# Mutating a nanobody against a head decoration protein

The target was the head decoration protein from Gammaproteobacteria: MPVMTEPVHAGEFIVSEGNNSISRELVELAADLTLLPGTILGKNTSTDVYGPLDPAADTGLQMAAGVLWDHVTTDATGGEGVIIARLAEVDQELLVWPEGITDEQKTTAVSELTSLDIILRTGEQG

The starting nanobody, numbered sequentially along the chain: DVQLQASGGGSVQAGGSLRLSCVASQNILSIIFMGWYRQVPGSQRERVALIFEDQKRYAGSVEGRFTISRDNAKNSIYLQMNNLKPEDSAVYYCRAYRGRNYWGQGTQVTVSS

Predicted complex (target, then binder):
């Protein structure tokens, strides 16, 4: 039997959270995505559709608005996903950042998550 | 490995009601969210309603007329469809998301004027 590839598990990045109805939201996601658990998301403020954080955007996607809970694939019409929207502690080492994000942009996104009461934690000190 | 069985379709006059049921083979509490979709031949499948814990979402065309609900003891979700219109005629599909999408067999709803 060939070795099975294990996927990243839903919510693996979560250290703690409020109950499911408080911290988690079912949201609309943009078209043509394949995203992993822990992906940092922004929200288009005109449509309220979520997508990967895009620091170069001016639609609202440049502002961190949540963290994707589970693997999601969307087709050309978009789809739905569950996010951590508030009131959680997350393992910063398990978060998925957009390619090419700078340290300054990451610091800004962390501040935005903190304002939602999504707190990034380190696993431990060396 | 989630199997879904949808039922409750049929023919009704405009203004009538139907209740769709979808039974899941797995404990419904292990399913992340569920919903109802519908499709007319030759068109893309359209979202009708979703349920996630205590959160419910509806397509604008059915809001106020349709109600999604869940019965955990029966491993089921339902779609109560009131004030049906001819444009609601379609094959209705149940969806479950548990790391991937699972779809049931469709159930036909036909609304005549």
């Amino acid at each position: 039997m060939p070795v099975m590839t294990e996927p990243v598990h839903a919510g693996e990045f979560i250290v703690s959270e409020g109950n499911n109805s408080i911290s988690r939201e079912l949201v609309e996601l943009a078209a043509d995505l394949t995203l992993l658990p822990g992906t940092i998301l922004g929200k288009n403020t005109s449509t309220d559709v979520y997508g990967p954080l895009d620091p170069a955007a001016d639609t609202g996607l440049q502002m961190a608005a949540g963290v994707l809970w589970d693997h999601v694939t969307t087709d050309a019409t978009g789809g739905e996903g569950v996010i951590i929207a508030r009131l959680a502690e997350v393992d910063q080492e398990l978060l998925v950042w957009p390619e090419g994000i700078t340290d300054e942009q990451k610091t800004t996104a962390v501040s935005e998550l903190t304002s939602l009461d999504i707190i990034l934690r380190t696993g431990e000190q060396g | 490995d989630v199997q879904l069985q949808a039922s409750g379709g049929g023919s009704v006059q405009a203004g009538g009601s139907l209740r769709l049921s979808c039974v899941a083979s797995q404990n419904i509490l292990s399913i992340i969210f569920m919903g109802w979709y519908r499709q007319v031949p030759g068109s893309q499948r359209e979202r009708v309603a979703l349920i996630f814990e205590d959160q419910k979402r509806y397509a604008g065309s059915v809001e106020g007329r349709f109600t999604i609900s869940r019965d955990n003891a029966k491993n089921s979700i339902y779609l109560q469809m009131n004030n049906l219109k001819p444009e609601d005629s379609a094959v209705y599909y149940c969806r479950a998301y548990r790391g991937r999408n699972y779809w049931g067999q469709g159930t036909q709803v036909t609304v005549s004027s």

Nothing was measured at the bench; all structures and outcomes here were computed predictions.

## Y97F

Introducing Y97F into the binder weakened predicted binding. Y97, in CDR3, had hydrogen-bonded to the backbone of target H71. Phenylalanine keeps the ring but lacks the hydroxyl, and the mutant could not be placed reliably on the target, suggesting that the polar group mattered. The starting sequence remained the working design.

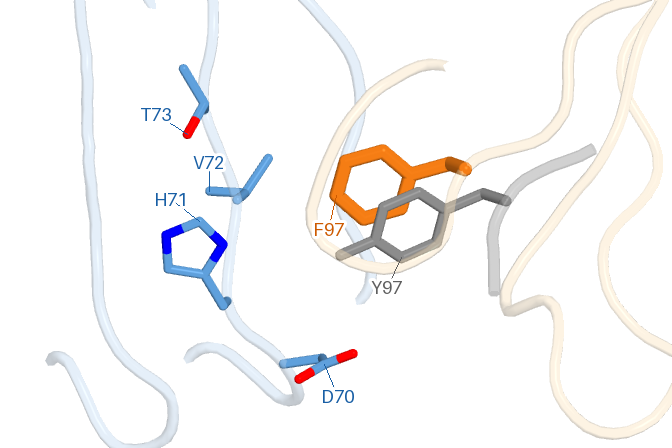
Y97F near target D70, H71, V72 and T73, with the old side chain gray, the new one orange and target residues blue. Dashes in these pictures mark polar contacts in a single prediction; some don't hold up in repeat predictions, and the text doesn't count them.

## F33W and L50M

There was reason to expect that F33W with L50M made binding neither stronger nor weaker. In CDR1, F33 had rested against target L26, E80 and V82, and tryptophan kept L26 and E80 but lost V82. In CDR2, methionine covered L26 and E80 as leucine had. These hydrophobic swaps offered little new, and neither was kept.

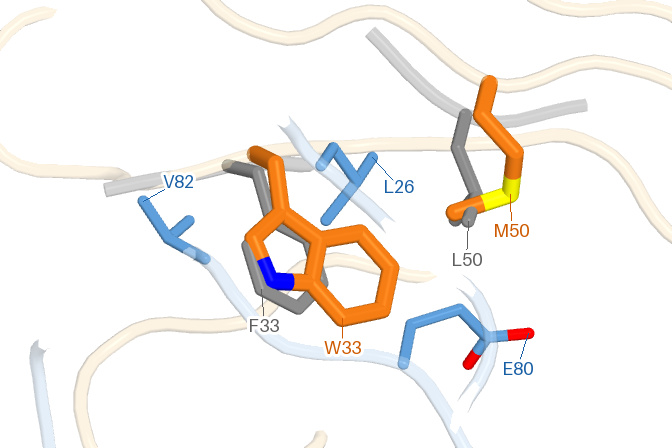
F33W and L50M with target L26, E80 and V82.

## F52M

Against the working design, F52M likely tied on binding. The CDR2 phenylalanine had lain against target R24, L26 and V82; methionine met the same residues and also reached E25. A flexible hydrophobic chain could apparently stand in for the ring on these strands. The working design kept F52.

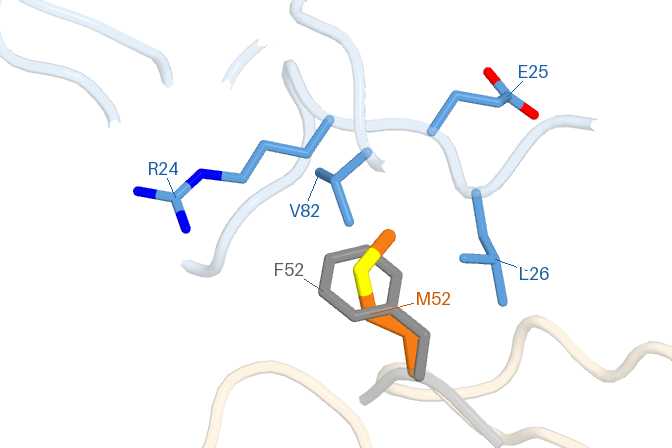
F52M with target R24, E25, L26 and V82.

## I32R, R57S, Y97L and G99R

The mutant combining I32R, R57S, Y97L and G99R was modelled as a looser binder than the working design. Beforehand, I32 in CDR1 had leaned on target W69, R57 in CDR2 had grazed L26 and V27, and G99 in CDR3 had brushed D70. No dependable complex emerged afterward. Leucine cannot make Y97's hydrogen bond to target H71, a plausible cause, though any of the mutations could have contributed. All were dropped.

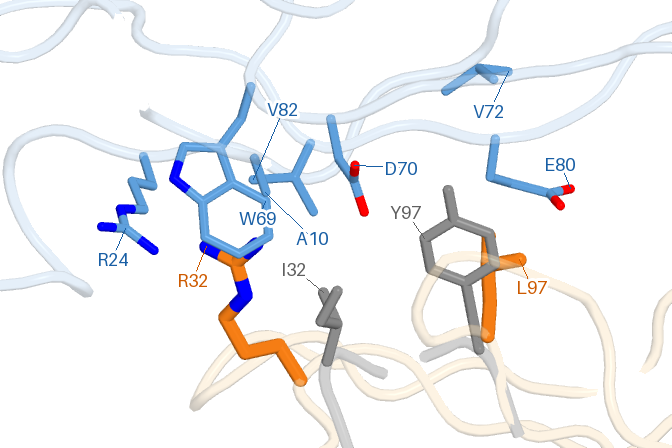
Y97L and I32R, with the mutant laid onto the earlier design's pose, near target A10, R24, W69, D70, V72, E80 and V82.

## E53T and Y97V

Benchmarked against the working design, the E53T/Y97V mutant ranked lower for predicted binding and was discarded. E53, in CDR2, had only skimmed target N20 and S21, while valine again removed the group at binder position 97 that bonded to target H71. The mutant's placement was uncertain, as with Y97F, although E53T could not be cleared of blame.

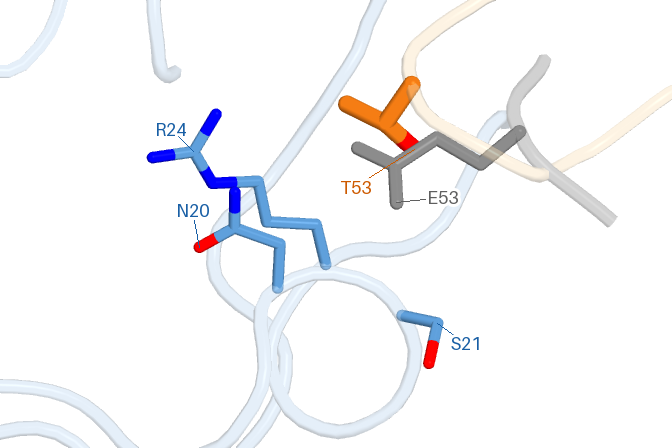
E53T near target N20, S21 and R24.

## L50S

The L50S mutation boosted predicted affinity. Leucine had pressed against target L26 and E80, whereas serine hydrogen-bonded to E80, and binder R57 now settled against L26. A hydroxyl was probably a better neighbor for the carboxylate than a hydrocarbon, especially with another side chain covering the target's leucine. This became the working design.

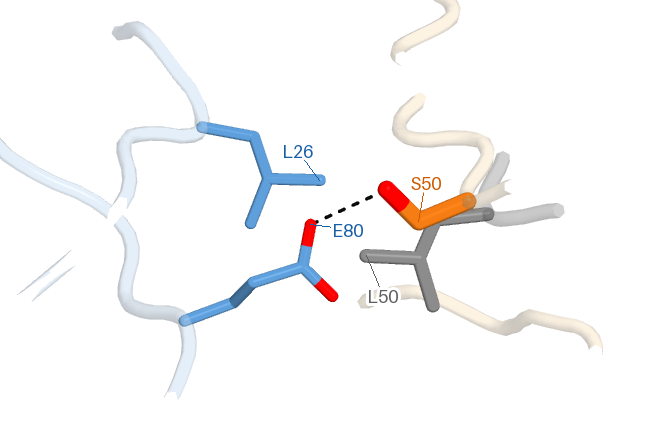
L50S with target L26 and E80.

## F52L and Y97H

With F52L and Y97H introduced, predicted binding weakened. In the working design, F52 had spanned target R24, E25, L26 and V82, but leucine reached just L26 and V82. Histidine kept the bond to the H71 backbone and touched V72, while losing one that Y97 now made to target D70.

Elsewhere, binder I32 gained target D70 and V82, the G99 backbone bonded to D70, and framework Q44 left target T77. The new contacts apparently did not cover the losses, and the pair was dropped.

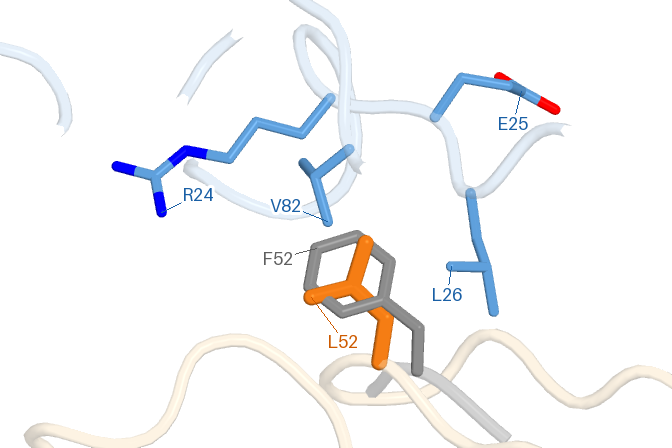
F52L with target R24, E25, L26 and V82.

## R98S

There was reason to expect that R98S made binding weaker. Neither arginine nor serine at this CDR3 position touched the target consistently, so the contacts did not explain the result. R98 stayed.

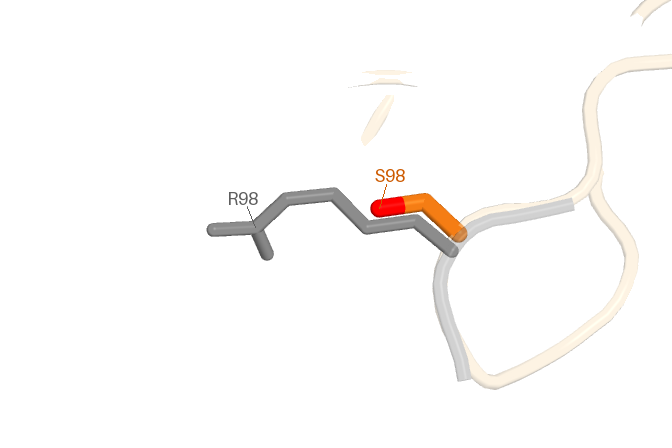
R98S, with no target residue close enough to draw.

## I32L, F33Y, S50L and F52E

Against the working design, the I32L/F33Y/S50L/F52E mutant likely lost on binding by a wide margin. It had no trustworthy docked position and was discarded. The altered residues had covered target W69 and the patch around L26, E80 and V82. S50L undid the earlier gain, and F52E put a charge against hydrophobic L26 and V82. Both were plausible liabilities, but the effects of I32L and F33Y could not be separated from them.

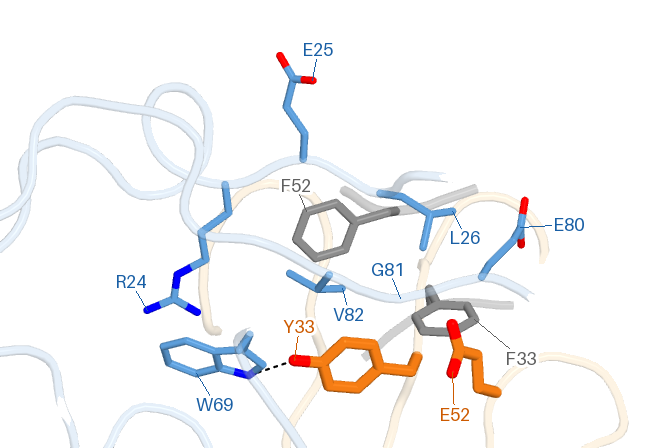
F33Y and F52E near target R24, E25, L26, W69, E80, G81 and V82.

## S50V

The S50V mutant was modelled as a much looser binder than the working design. Valine cannot supply serine's hydrogen bond to target E80, and no convincing complex formed. Leucine and methionine had both docked without that bond, however, so valine's branching close to the backbone may also have fitted poorly. S50 was retained.

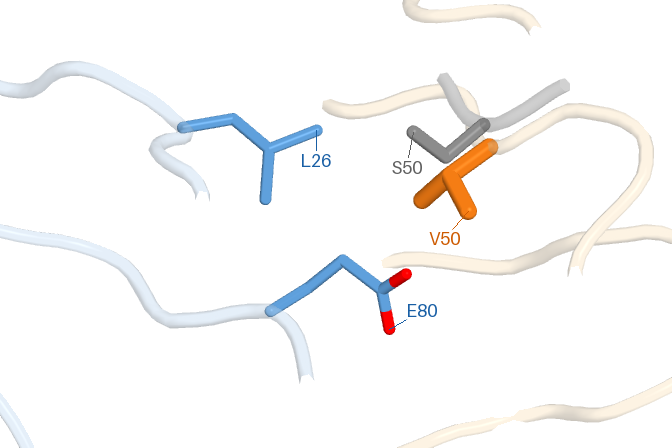
S50V near target L26 and E80.

## Y97H

Benchmarked against the working design, Y97H alone ranked about equally for predicted binding and was not adopted. Like tyrosine, histidine hydrogen-bonded to target D70 and the H71 backbone, and it added contact with V72. Binder F33 gained target G81 and the G99 backbone bonded to D70, while Q55 lost its contact with E25.

A ring able to donate a hydrogen bond seemed sufficient here. The tie also pointed to F52L as the likelier problem in the F52L/Y97H mutant.

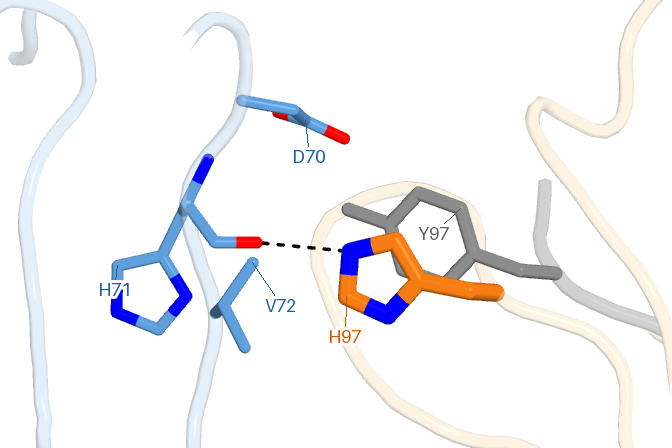
Y97H with target D70, H71 and V72.

## E53W and R95K

Together, E53W and R95K severely compromised predicted affinity. E53 had rested on target S21, and R95 in CDR3 had formed a salt bridge with target E80. The mutant could not be positioned with confidence. Tryptophan may have been too bulky beside the S21 loop, or the shorter lysine may have missed E80. Neither mutation was kept.

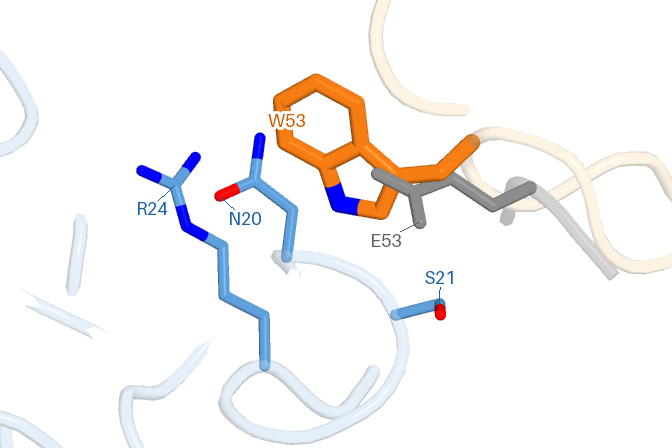
E53W near target N20, S21 and R24.

## I32D and F52M

Introducing I32D and F52M improved predicted binding. M52 covered target R24, E25, L26 and V82, as F52 had. Binder residue 32 shifted from target W69 to D70, bringing two negative charges close together, which would normally be unfavorable. Binder Y97 gained target V72 and the G99 backbone bonded to D70. Meanwhile F33 lost V82, Q44 lost T77, and framework Y37 gave up its hydrogen bond to E80.

F52M had tied on an earlier background, hinting at a role for I32D, but the aspartate was never tested alone and its contacts offered no clear explanation. Both mutations entered the working design.

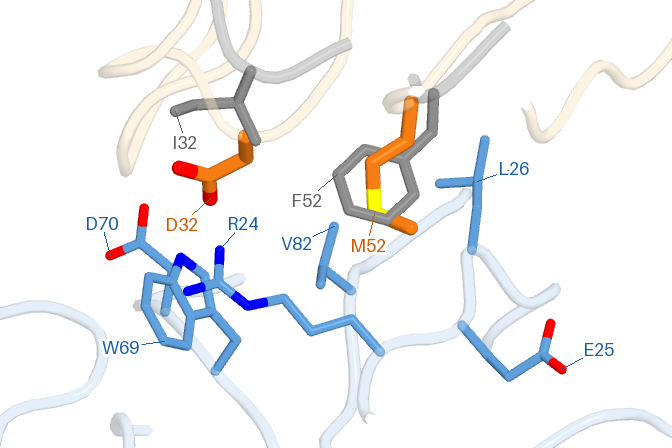
F52M and I32D with target R24, E25, L26, W69, D70 and V82.

## I31F, E53D, R95K and Y97H

There was reason to expect that I31F, E53D, R95K and Y97H together made binding stronger. Where E53 had merely touched target N20 and S21, the shorter aspartate hydrogen-bonded to S21. H97 preserved the bond to the H71 backbone but not the V72 contact, and binder D32 now lay against target W69 and hydrogen-bonded to it.

Position 31 in CDR1 had no lasting target contact before or after. R95 had by now almost left E80, and lysine made no persistent contact. The new hydrogen bonds may explain the gain, though no single mutation could be credited. All were carried forward.

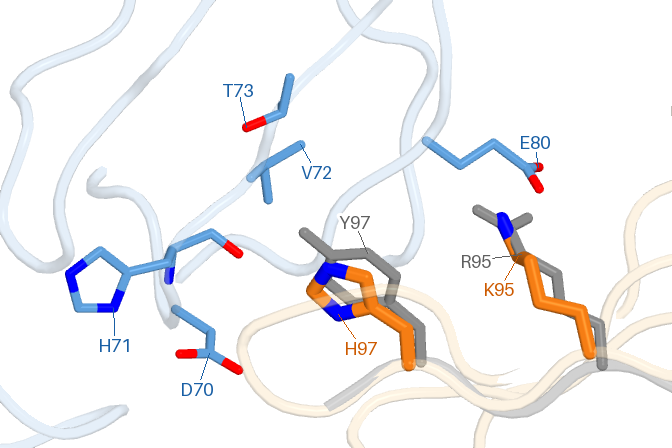
Y97H and R95K near target D70, H71, V72, T73 and E80.

## D32S, M52F, R57G and G99R

Against the working design, the D32S/M52F/R57G/G99R mutant likely lost heavily on binding and was rejected. Serine relieved the charge conflict and bonded to target D70, but abandoned W69. F52 gained target S21 and lost E25, while R99 kept the backbone bond to D70 and added contact with H71. Glycine removed everything R57 had been providing: contact with target L26 and salt bridges to E28 and E80. That looked the most costly change, although it was not isolated.

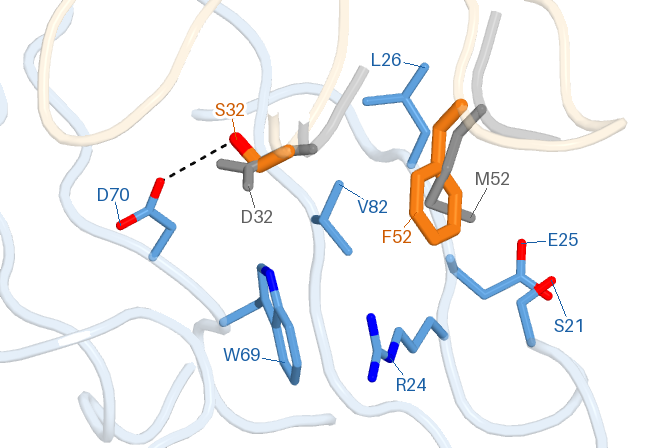
M52F and D32S with target S21, R24, E25, L26, W69, D70 and V82.

## L29S

The L29S mutant was modelled as about as tight a binder as the working design. This CDR1 position stayed out of regular contact with the target as either residue, which fitted the tie. L29 remained.

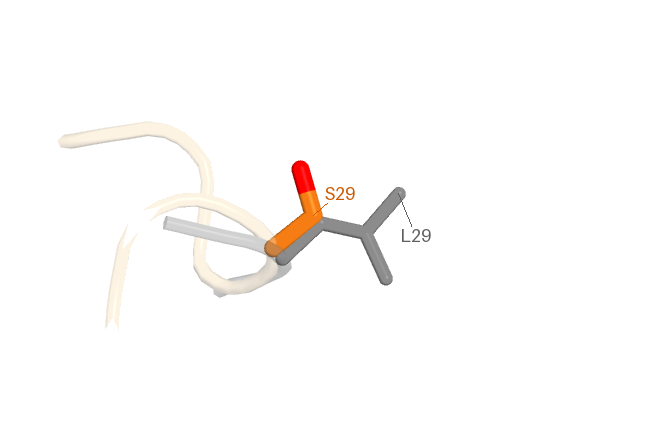
L29S, with no target residue near enough to be shown.

## F33Y and D53Y

Benchmarked against the working design, the F33Y/D53Y mutant ranked far lower for predicted binding. Y33 kept target L26 and E80 and added V82, while Y53 traded the hydrogen bond to S21 for simple contact with N20 and S21. Farther away, binder D32 lost its packing against target D70, and H97 lost its bond to the H71 backbone. The added bulk may have nudged the binder away from that loop. Both mutations were dropped.

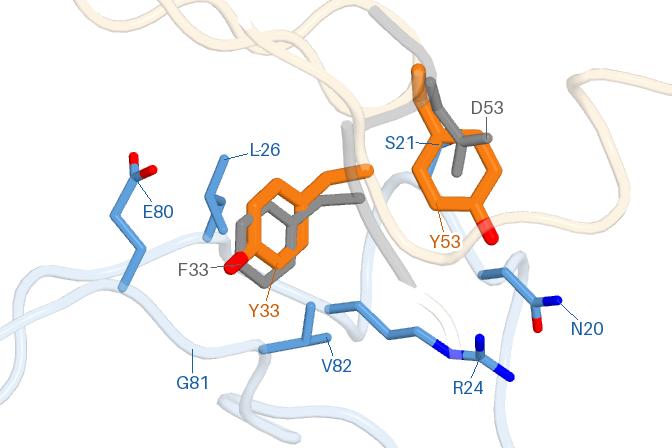
F33Y and D53Y with target N20, S21, R24, L26, E80, G81 and V82.

## K56T and R98S

K56T and R98S together spared predicted affinity. Position 56 in CDR2 had no stable target contact either way, position 98 only grazed target D70 as either residue, and binder H97 gained contact with D70. R98S alone had hurt an earlier design, so its effect may depend on the surrounding sequence. The working design was unchanged.

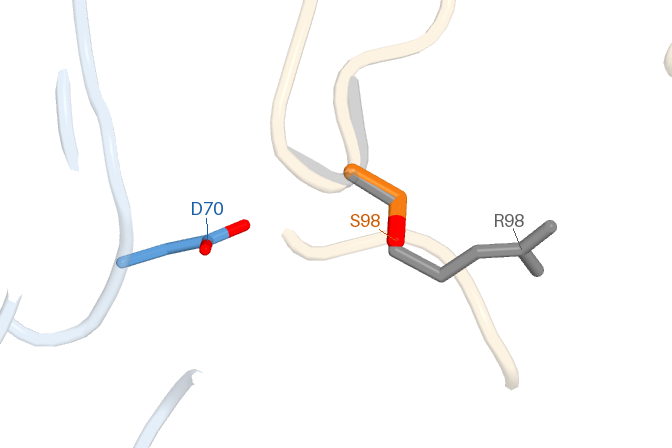
R98S near target D70.

## What the predictions favored for this target

The best design carried I31F, I32D, L50S, F52M, E53D, R95K and Y97H. It ranked far above the start for predicted binding, with a confidently modelled interface.

Its sequence: DVQLQASGGGSVQAGGSLRLSCVASQNILSFDFMGWYRQVPGSQRERVASIMDDQKRYAGSVEGRFTISRDNAKNSIYLQMNNLKPEDSAVYYCKAHRGRNYWGQGTQVTVSS

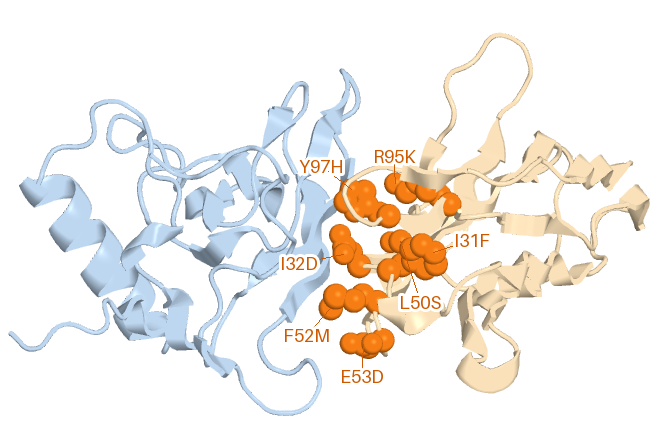
The whole final complex, with the target pale blue, the binder pale orange and side chains that differ from the start as orange spheres.

Around target E80, the predictions favored hydrogen-bond donors and positive charge. Binder S50 supplied a hydroxyl, framework R47 formed a salt bridge, and R57 bridged to both E80 and E28. The neighboring strands suited hydrophobic cover: F33 on target L26, and methionine or phenylalanine at binder position 52 reaching across R24 to V82. Binder Q55, never mutated, hydrogen-bonded to the backbone of R24 and L26.

Target loops took polar partners. Binder position 97 did best with histidine or tyrosine bonding to the H71 backbone, while the G99 backbone bonded to D70. D53 bonded to target S21 and D32 to W69, though both aspartates arrived alongside other mutations, and D32 remained near the like-charged D70.

The clearest things to avoid in the binder were valine at 50 and side chains unable to hydrogen-bond at 97. On less direct evidence, the predictions also disfavored leucine or glutamate at 52, large aromatics at 53, tyrosine at 33 and the loss of R57.